The target is FAD assembly factor SdhE from a Betaproteobacteria bacterium.

Target sequence: MVTHTELNRMRWRCRRGMLENDLILTRFLDLRGEGITDQEVVALDRLLGLSDNELWDLLAGRQEPVDVAVKPLLDALRAI

Starting antibody Fv, numbered sequentially along each chain: VH: QVQLKQSGPGLVQPSQSLSITCTVSGFPLSSYVMHWVRQSPGKGLEWLGVIIGKSVTIYNTPFTSRLSINKDNSKSQVFFKMNSLQSNDTAIYYCARQDSEPGSGFAYWGQGTLVTVSA VL: DILLTQSPVILSVSPGERVSFSCRASQSVSNYLHWYQQRTNGSPRLLIKYATQLASGIPSRFSGSGSGTDFTLSINSVESEDIADYYCQQYNQYPLTFGAGTKLELK

Backbone model:
């Protein structure tokens, strides 16, 4: 279970300056709230390590992830 | 052969609603960002809103109470609805597809729909 | 909202001349500044993306420069088909905004 402080830190990290990515990530965190799982946090951390263009290609469905462990989170992000 | 084709009425009575459908072809709608823009002699080009993915939207502030943008990715259609039109809403309305990169320009535009709101 | 101020309002040139269009932003937009051409009765056409990059299919006589708040679109040798209105547009923050345009016409 993610603490309130951890959730706020993730929200801040999701504001990367690319408006499209920021909208999707922020919307996801709003929908999950405190219900975000530890596995989703780990996967999100890995997605946030990508460049903005790499992340956008994944979110838009033009590319598939090399790291299959992020696939469940990516599927959830693509559905919103 | 990317195409954006717009439908919808040309003449609207005051206080009525405007609906425009943008039907796209040549690309998967789910993978691209779609915008709506209008153009009038008084305000020039005015960005109205955006839809990303399935249902994520942002609207320009003056329109938040009366604008709705929706899409059906399986039918390759984007829907624009604006309520409570007045004479200053007379404009050419466009749908536009953003280029593939984030924060990029609008590489493809519909032909425009002239909307005239009678006095 | 970010205001984009384009100048001049009208440019009158002869074919073959070099012409430049100015766009100034009320605050920095980094390189998130795009340029469009619109011919009479046409939809806008993307010319330049990210301040300096030629869009697909655009002739090399078009170029863009600048970053931050001051941006320039240039045509190094104007052709008759370039007669149109030219707009800048920022994508640094919502709402996205356009300049009021510069009209290019022949003398």
């Amino acid at each position: 279970m993610v603490t309130h402080t951890e959730l706020n830190r993730m929200r801040w990290r999701c504001r990367r300056g690319m408006l499209e990515n920021d909208l999707i990530l922020t919307r996801f965190l709003d929908l999950r709230g405190e219900g975000i799982t530890d596995q989703e946090v780990v996967a999100l951390d890995r997605l946030l390590g990508l460049s903005d263009n790499e992340l956008w290609d994944l979110l838009a469905g033009r590319q598939e992830p090399v790291d299959v462990a992020v696939k469940p989170l990516l599927d959830a992000l693509r559905a919103i | 052969q990317v195409q954006l084709k717009q439908s919808g009425p040309g003449l609207v009575q005051p206080s009525q609603s405007l609906s425009i459908t943008c039907t796209v072809s040549g690309f998967p709608l789910s993978s691209y960002v779609m915008h709506w823009v209008r153009q009038s002699p008084g305000k020039g080009l005015e960005w109205l809103g955006v839809i990303i993915g399935k249902s994520v939207t942002i609207y320009n502030t003056p329109f938040t109470s009366r604008l709705s943008i929706n899409k059906d990715n399986s039918k390759s259609q984007v829907f624009f609805k604006m309520n409570s039109l007045q004479s200053n809403d007379t404009a050419i309305y466009y749908c536009a597809r953003q280029d593939s990169e984030p924060g990029s320009g609008f590489a493809y535009w519909g032909q425009g729909t002239l909307v005239t709101v009678s006095a | 909202d970010i205001l984009l101020t384009q100048s001049p309002v009208i440019l009158s040139v002869s074919p073959g001349e070099r012409v430049s269009f100015s766009c100034r932003a009320s605050q920095s937009v980094s390189n998130y500044l795009h340029w469009y051409q619109q011919r009479t009765n046409g939809s806008p056409r993307l010319l330049i993306k990210y301040a300096t990059q030629l869009a697909s299919g655009i002739p090399s006589r078009f170029s863009g420069s600048g970053s931050g708040t001051d941006f320039t679109l240039s045509i190094n040798s104007v052709e008759s088909e370039d007669i149109a209105d030219y707009y800048c547009q920022q994508y640094n923050q919502y709402p996205l905004t356009f300049g009021a345009g510069t009209k290019l016409e022949l003398k």

Every structure and binding effect here is a model's prediction, and none has been measured in an experiment.

Q: VH Ile52, in CDR-H2, packs against the target's Glu20, Ile24 and Trp56. What happens with asparagine in place of Ile52?

A: The result is a large predicted loss, so the starting design remains the reference, the best so far. The variant has no reliable pose to inspect, but a short polar amide is probably a poor match for this largely hydrophobic patch.

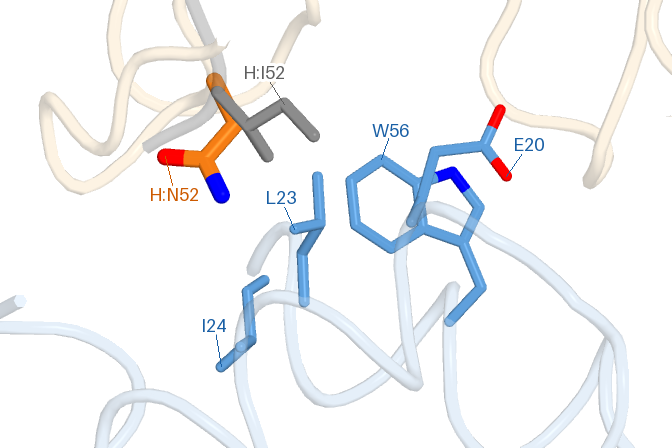
Asparagine in place of VH Ile52, overlaid on the reference pose by Glu20, Leu23, Ile24 and Trp56, with the old side chain gray, the new one orange and target residues blue. Throughout, dashed lines are the polar contacts of just the one model drawn; the discussion ignores those that don't recur across predictions.

Q: In CDR-H3, VH Pro102 rests on the target's Met18 and Trp56. How does histidine in place of Pro102 fare?

A: It ranks worse, and its placement is uncertain. Proline's compact, nonpolar ring may both fit this spot and hold the loop in shape.

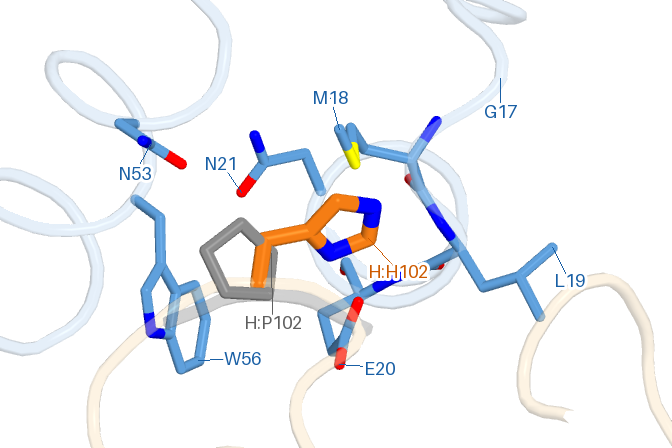
Histidine in place of VH Pro102, overlaid on the reference pose near target Met18 and Trp56.

Q: VH Ser31, in CDR-H1, hydrogen-bonds to the backbone of target Ala60, while its own backbone bonds to Arg62. What about leucine in place of Ser31?

A: The ranking is essentially unchanged, and serine stays. Leucine keeps the Arg62 bond and trades the Ala60 bond for packing on Gly61, apparently an even exchange.

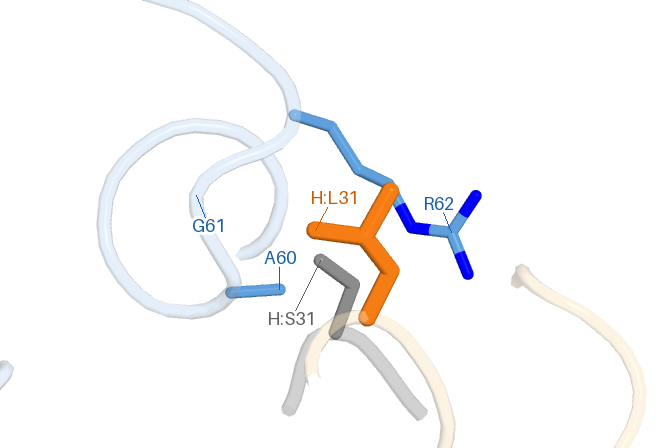
Leucine in place of VH Ser31, with target Ala60, Gly61 and Arg62.

Q: Back at the patch formed by target Glu20, Ile24 and Trp56, what does tyrosine in place of VH Ile52 do?

A: It ranks far worse. No dependable pose emerges, though a likely explanation is that the rigid ring is too bulky for the space.

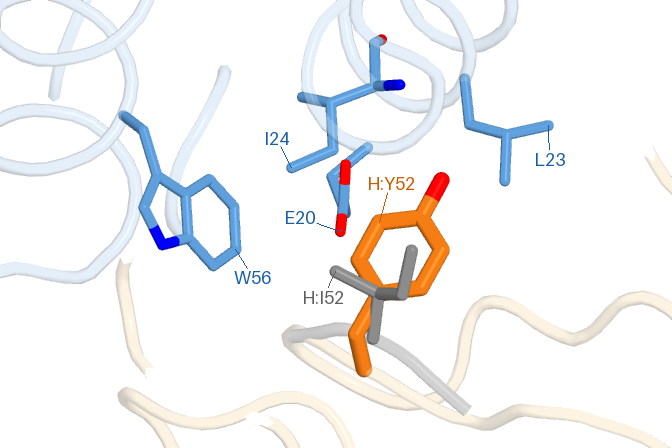
Tyrosine in place of VH Ile52, overlaid on the reference pose among target Glu20, Leu23, Ile24 and Trp56.

Q: VL Tyr32, in CDR-L1, only grazes the target's Met18. What follows from tryptophan in place of Tyr32?

A: The prediction holds level, so the change is not kept. The larger ring packs on Met18, and VH Val56 gains a backbone hydrogen bond with target Ile80. Evidently, added contacts need not improve a design.

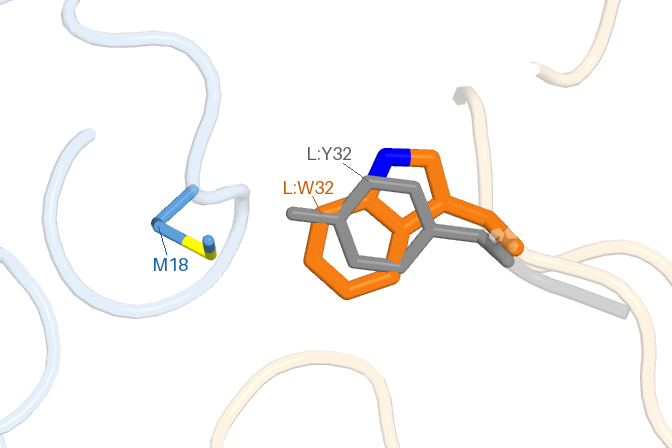
Tryptophan in place of VL Tyr32, beside target Met18.

Q: And methionine in place of VH Ile52, against the same target residues Glu20, Ile24 and Trp56?

A: This is a predicted gain, and the variant becomes the reference. Methionine keeps those contacts and also reaches target Leu23. Hydrophobic but unbranched and flexible, it probably adapts to the surface in a way that neither asparagine nor tyrosine can.

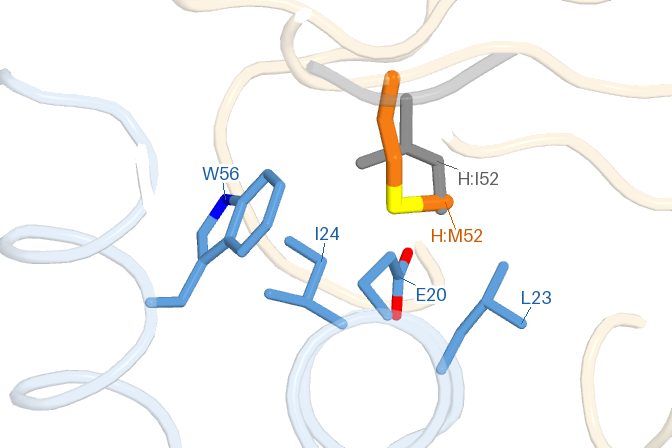
Methionine in place of VH Ile52, with target Glu20, Leu23, Ile24 and Trp56.

Q: VH Ser31 still bonds to target Ala60 and Arg62. What comes of aspartate in place of Ser31?

A: A large predicted loss follows. The Arg62 bond survives, the Ala60 bond goes, and VH Met52 loses contact with target Trp56. Leucine gave up the Ala60 bond harmlessly, so the trouble may be a negative charge next to backbone carbonyl oxygens.

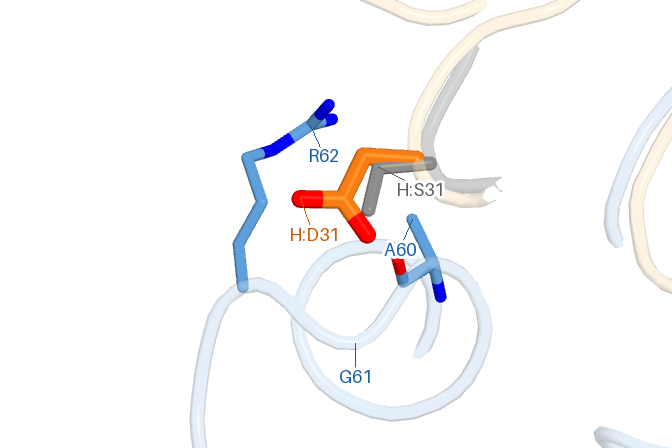
Aspartate in place of VH Ser31, near target Ala60, Gly61 and Arg62.

Q: VH Gly103, in CDR-H3, makes a backbone hydrogen bond to target Glu20. How does leucine in place of Gly103 compare?

A: The variant ranks far worse. Leucine keeps that bond and packs on target Met18 and Leu19, while VH Met52 comes off target Trp56. Perhaps its branched, nonpolar end crowds the target's polar backbone.

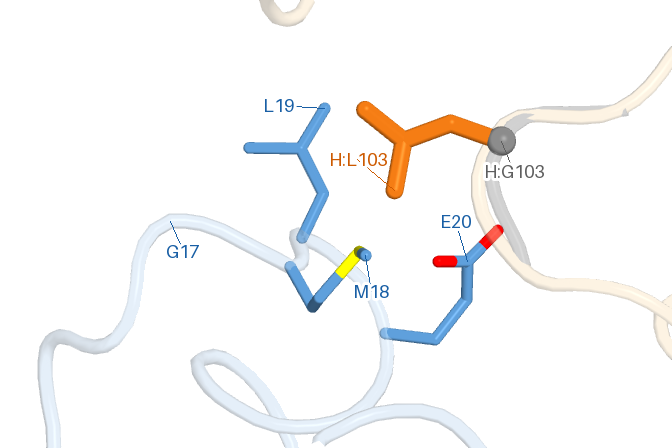
Leucine in place of VH Gly103, alongside target Gly17, Met18, Leu19 and Glu20.

Q: VH Ser30 brushes target Ala60, and VH Pro102 lies on target Met18 and Trp56. What if we put aspartate in place of Ser30 and tyrosine in place of Pro102?

A: Together they bring a large predicted loss. Aspartate hardly reaches Ala60, while tyrosine bonds to the Met18 backbone and Asn53 and packs widely, from Leu19 to Trp56. Elsewhere, VH Lys54 trades packing on target Ala79 for a backbone bond with Ile80, VH Ser55 loses a bond to Ile80, and VH Met52 leaves Trp56. The ring may be displacing CDR-H2, but neither change is tested alone.

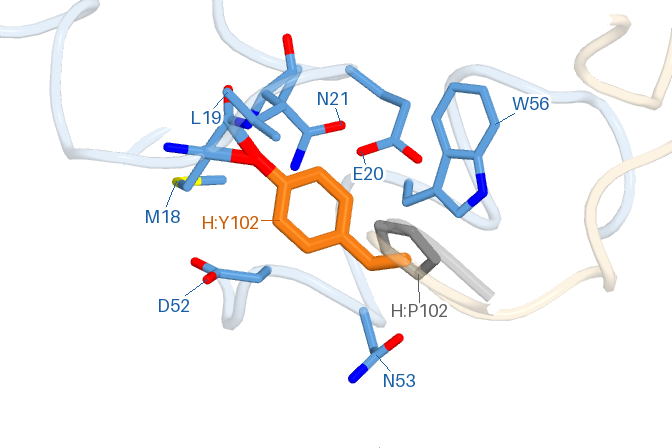
Tyrosine in place of VH Pro102, among target residues including Met18, Glu20, Asn53 and Trp56.

Q: VH Tyr32, in CDR-H1, makes only glancing contact with target Arg62. What is the effect of arginine in place of Tyr32?

A: It ranks far worse than the reference. The new arginine sits close to Arg62, and VH Ser31 loses its bond to target Ala60. Repulsion between the positive charges is the likely cause.

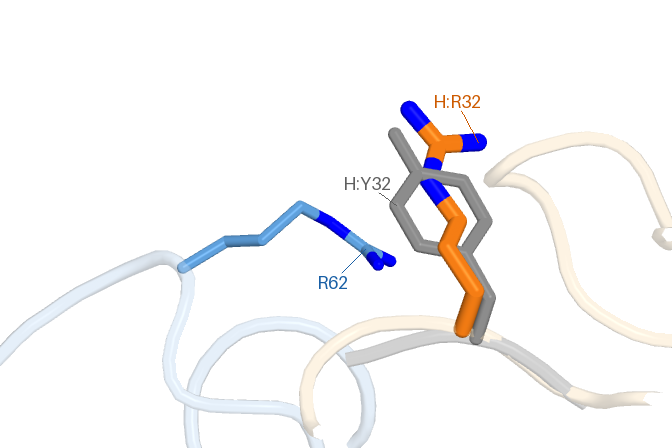
Arginine in place of VH Tyr32, near target Arg62.

Q: VH Gly103 offers only its backbone bond to target Glu20. How about glutamine in place of Gly103?

A: Glutamine ranks better and joins Met52 in the new reference. Like leucine, it keeps the Glu20 bond, packs on target Met18 and Leu19, and costs VH Met52 its contact with target Trp56. VL Tyr91 also stops packing on Glu20. But the amide hydrogen-bonds to the Leu19 backbone, which leucine's side chain cannot do, and that plausibly makes the difference.

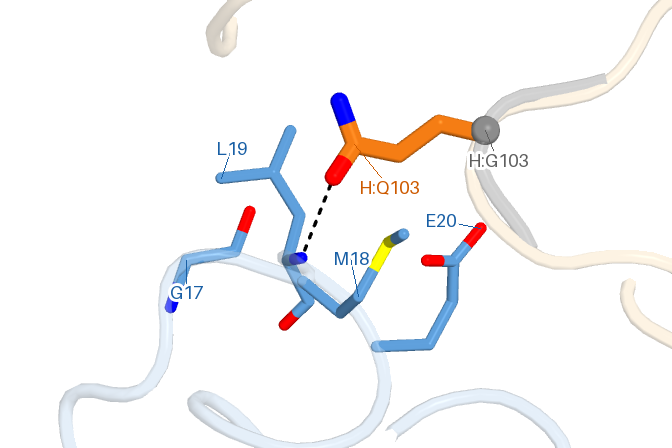
Glutamine in place of VH Gly103, alongside target Gly17, Met18, Leu19 and Glu20.

Q: VH Ser31 bonds to target Ala60 and Arg62, and VH Ile58, in CDR-H2, packs on target Leu23. What do histidine in place of Ser31 and alanine in place of Ile58 do together?

A: There is no real change in rank, and the reference stands. Histidine bonds to the target's Gly61 backbone instead of Ala60 and packs on Gly61 and Arg62, while alanine scarcely meets Leu23. VH Met52 regains target Trp56 and VH Val56 reaches target Ile24, but VH Thr57 loses its backbone bond to target Arg27. These shifts may cancel out.

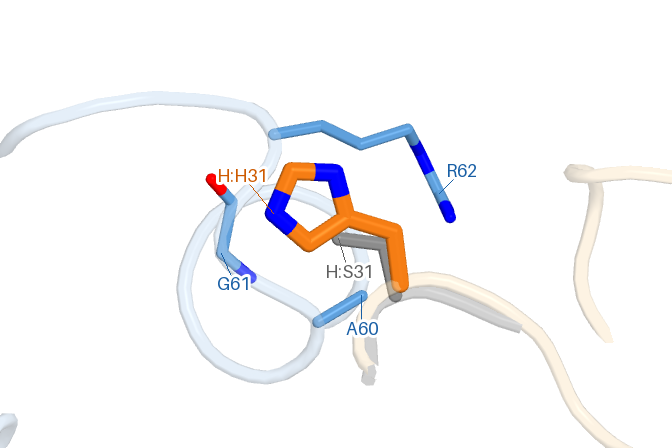
Histidine in place of VH Ser31, with target Ala60, Gly61 and Arg62.

Q: VH Ser100, in CDR-H3, bonds through its backbone to target Trp56 and Arg62 and packs on Arg62. What does glutamate in place of Ser100 bring?

A: It ranks about the same and is set aside. Glutamate makes the same contacts, with no salt bridge to Arg62 despite its opposite charge. VL Tyr91 packs on target Glu20 again, while VH Val56 loses a backbone bond with target Ile80.

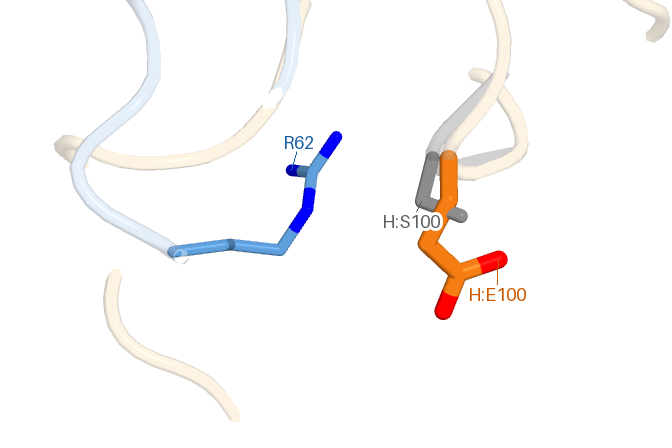
Glutamate in place of VH Ser100, beside target Arg62.

Q: What about histidine in place of VH Ser31 by itself, where serine bonds to target Ala60 and Arg62?

A: The outcome is neutral, so serine remains. Histidine again bonds to Gly61, packs on Gly61 and Arg62, and keeps the backbone bond to Arg62. This position seems to accept quite different uncharged side chains.

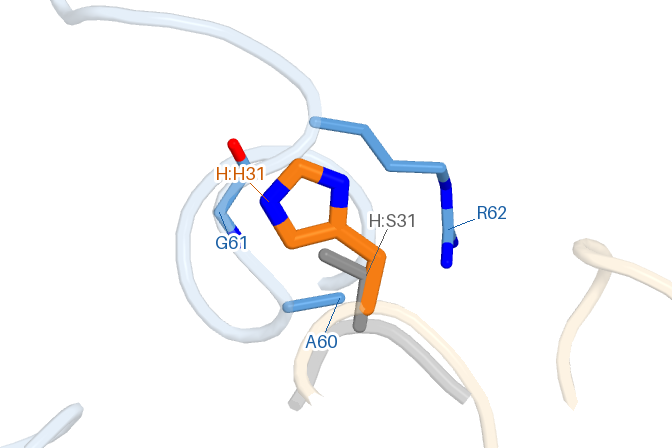
Histidine in place of VH Ser31, near target Ala60, Gly61 and Arg62.

Q: VL Tyr91, in CDR-L3, packs on target Leu19 and hydrogen-bonds to Glu20. How does lysine in place of Tyr91 rank?

A: Far worse. Lysine forms a salt bridge with Glu20, but the Leu19 packing disappears, as does that of VH Lys54 on target Ile80. The charge pair apparently cannot replace a ring that supplies both packing and a hydrogen bond.

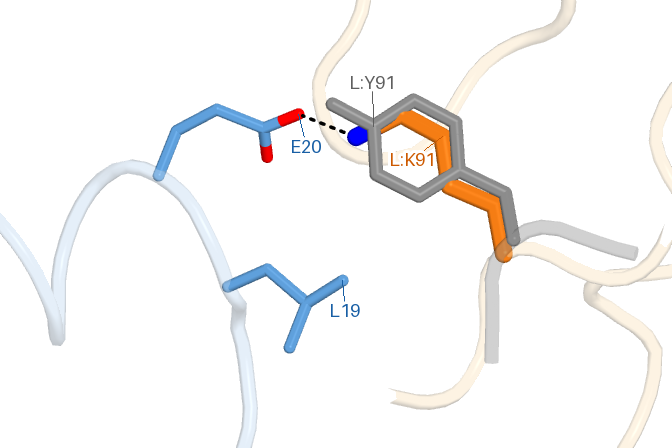
Lysine in place of VL Tyr91, with target Leu19 and Glu20.

Q: VH Thr57 has a backbone bond to target Arg27, and VL Tyr32 lightly touches target Met18. What happens with aspartate in place of Thr57 and threonine in place of Tyr32?

A: The pair gives a large predicted loss. Aspartate keeps the Arg27 bond without adding a salt bridge, and threonine has no lasting contact with the target. VH Val56 gains target Ile24, while VH Lys54 loses target Ile80. These modest shifts do not explain the size of the loss, and either change could be responsible.

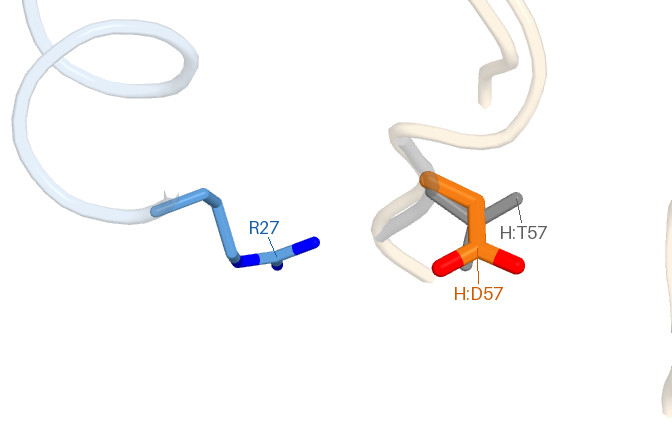
Aspartate in place of VH Thr57, beside target Arg27.

Q: VH Ile58 packs on target Leu23, and VH Ser100 contacts target Trp56 and Arg62. What if we combine alanine in place of Ile58 with glutamate in place of Ser100?

A: This yields a predicted gain, and both changes enter the reference. Each new residue keeps its predecessor's contacts. VH Met52 moves off target Leu23 and back onto Trp56, VH Val56 packs on target Ile24, and VL Tyr91 recovers its packing on target Glu20. A smaller residue at 58 may let CDR-H2 settle more snugly. Still, glutamate alone was neutral, as was alanine paired with His31, so the credit belongs to the combination.

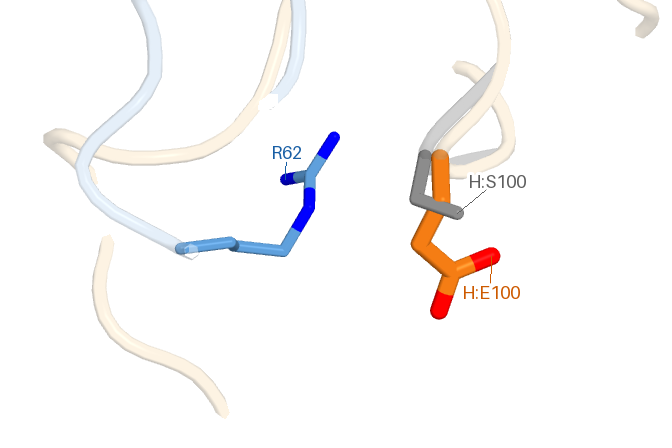
Glutamate in place of VH Ser100, next to target Arg62.

Q: VH Glu101, in CDR-H3, just skims target Trp56. What does serine in place of Glu101 do?

A: The ranking hardly moves, and glutamate stays. Serine is equally peripheral to Trp56, suggesting that this side chain contributes little.

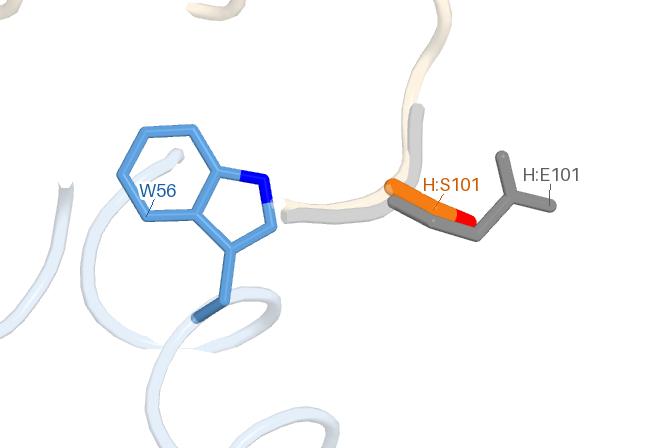
Serine in place of VH Glu101, near target Trp56.

The best design overall carries VH Met52, Ala58, Glu100 and Gln103, with VL unchanged. It ranks far better than the start, and its interface is predicted with confidence.

Final design: VH: QVQLKQSGPGLVQPSQSLSITCTVSGFPLSSYVMHWVRQSPGKGLEWLGVIMGKSVTAYNTPFTSRLSINKDNSKSQVFFKMNSLQSNDTAIYYCARQDEEPQSGFAYWGQGTLVTVSA VL: DILLTQSPVILSVSPGERVSFSCRASQSVSNYLHWYQQRTNGSPRLLIKYATQLASGIPSRFSGSGSGTDFTLSINSVESEDIADYYCQQYNQYPLTFGAGTKLELK

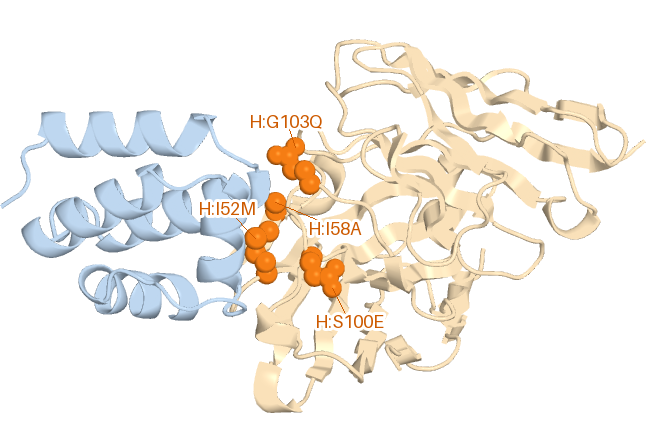
The whole final complex, with the target pale blue, the binder pale orange and side chains that differ from the start as orange spheres.

What, then, does this target want? On the helical surface around its Glu20, Leu23, Ile24 and Trp56, the predictions favor flexible hydrophobic packing: methionine at VH 52, supported by VH Val33 and Val56, with alanine at VH 58 when paired with glutamate at VH 100. Target Met18, Leu19 and Glu20 call for packing combined with hydrogen bonds. VH Gln103 and VL Tyr91 supply both, while VH Gln98 bonds to Glu20, compact VH Pro102 covers Met18 and Trp56, and VL Tyr94 rests on Leu19. At the edges, the backbones of VH 31 and 100 hold target Arg62, and VH 54 to 56 hold target Ala79 and Ile80.

The predictions argue against asparagine or tyrosine at VH 52, large rings at VH 102, leucine at VH 103, aspartate at VH 31, a positive charge at VH 32, and trading VL Tyr91 for a salt bridge. They favor side chains that fit the local shape and polarity over those that merely add contacts.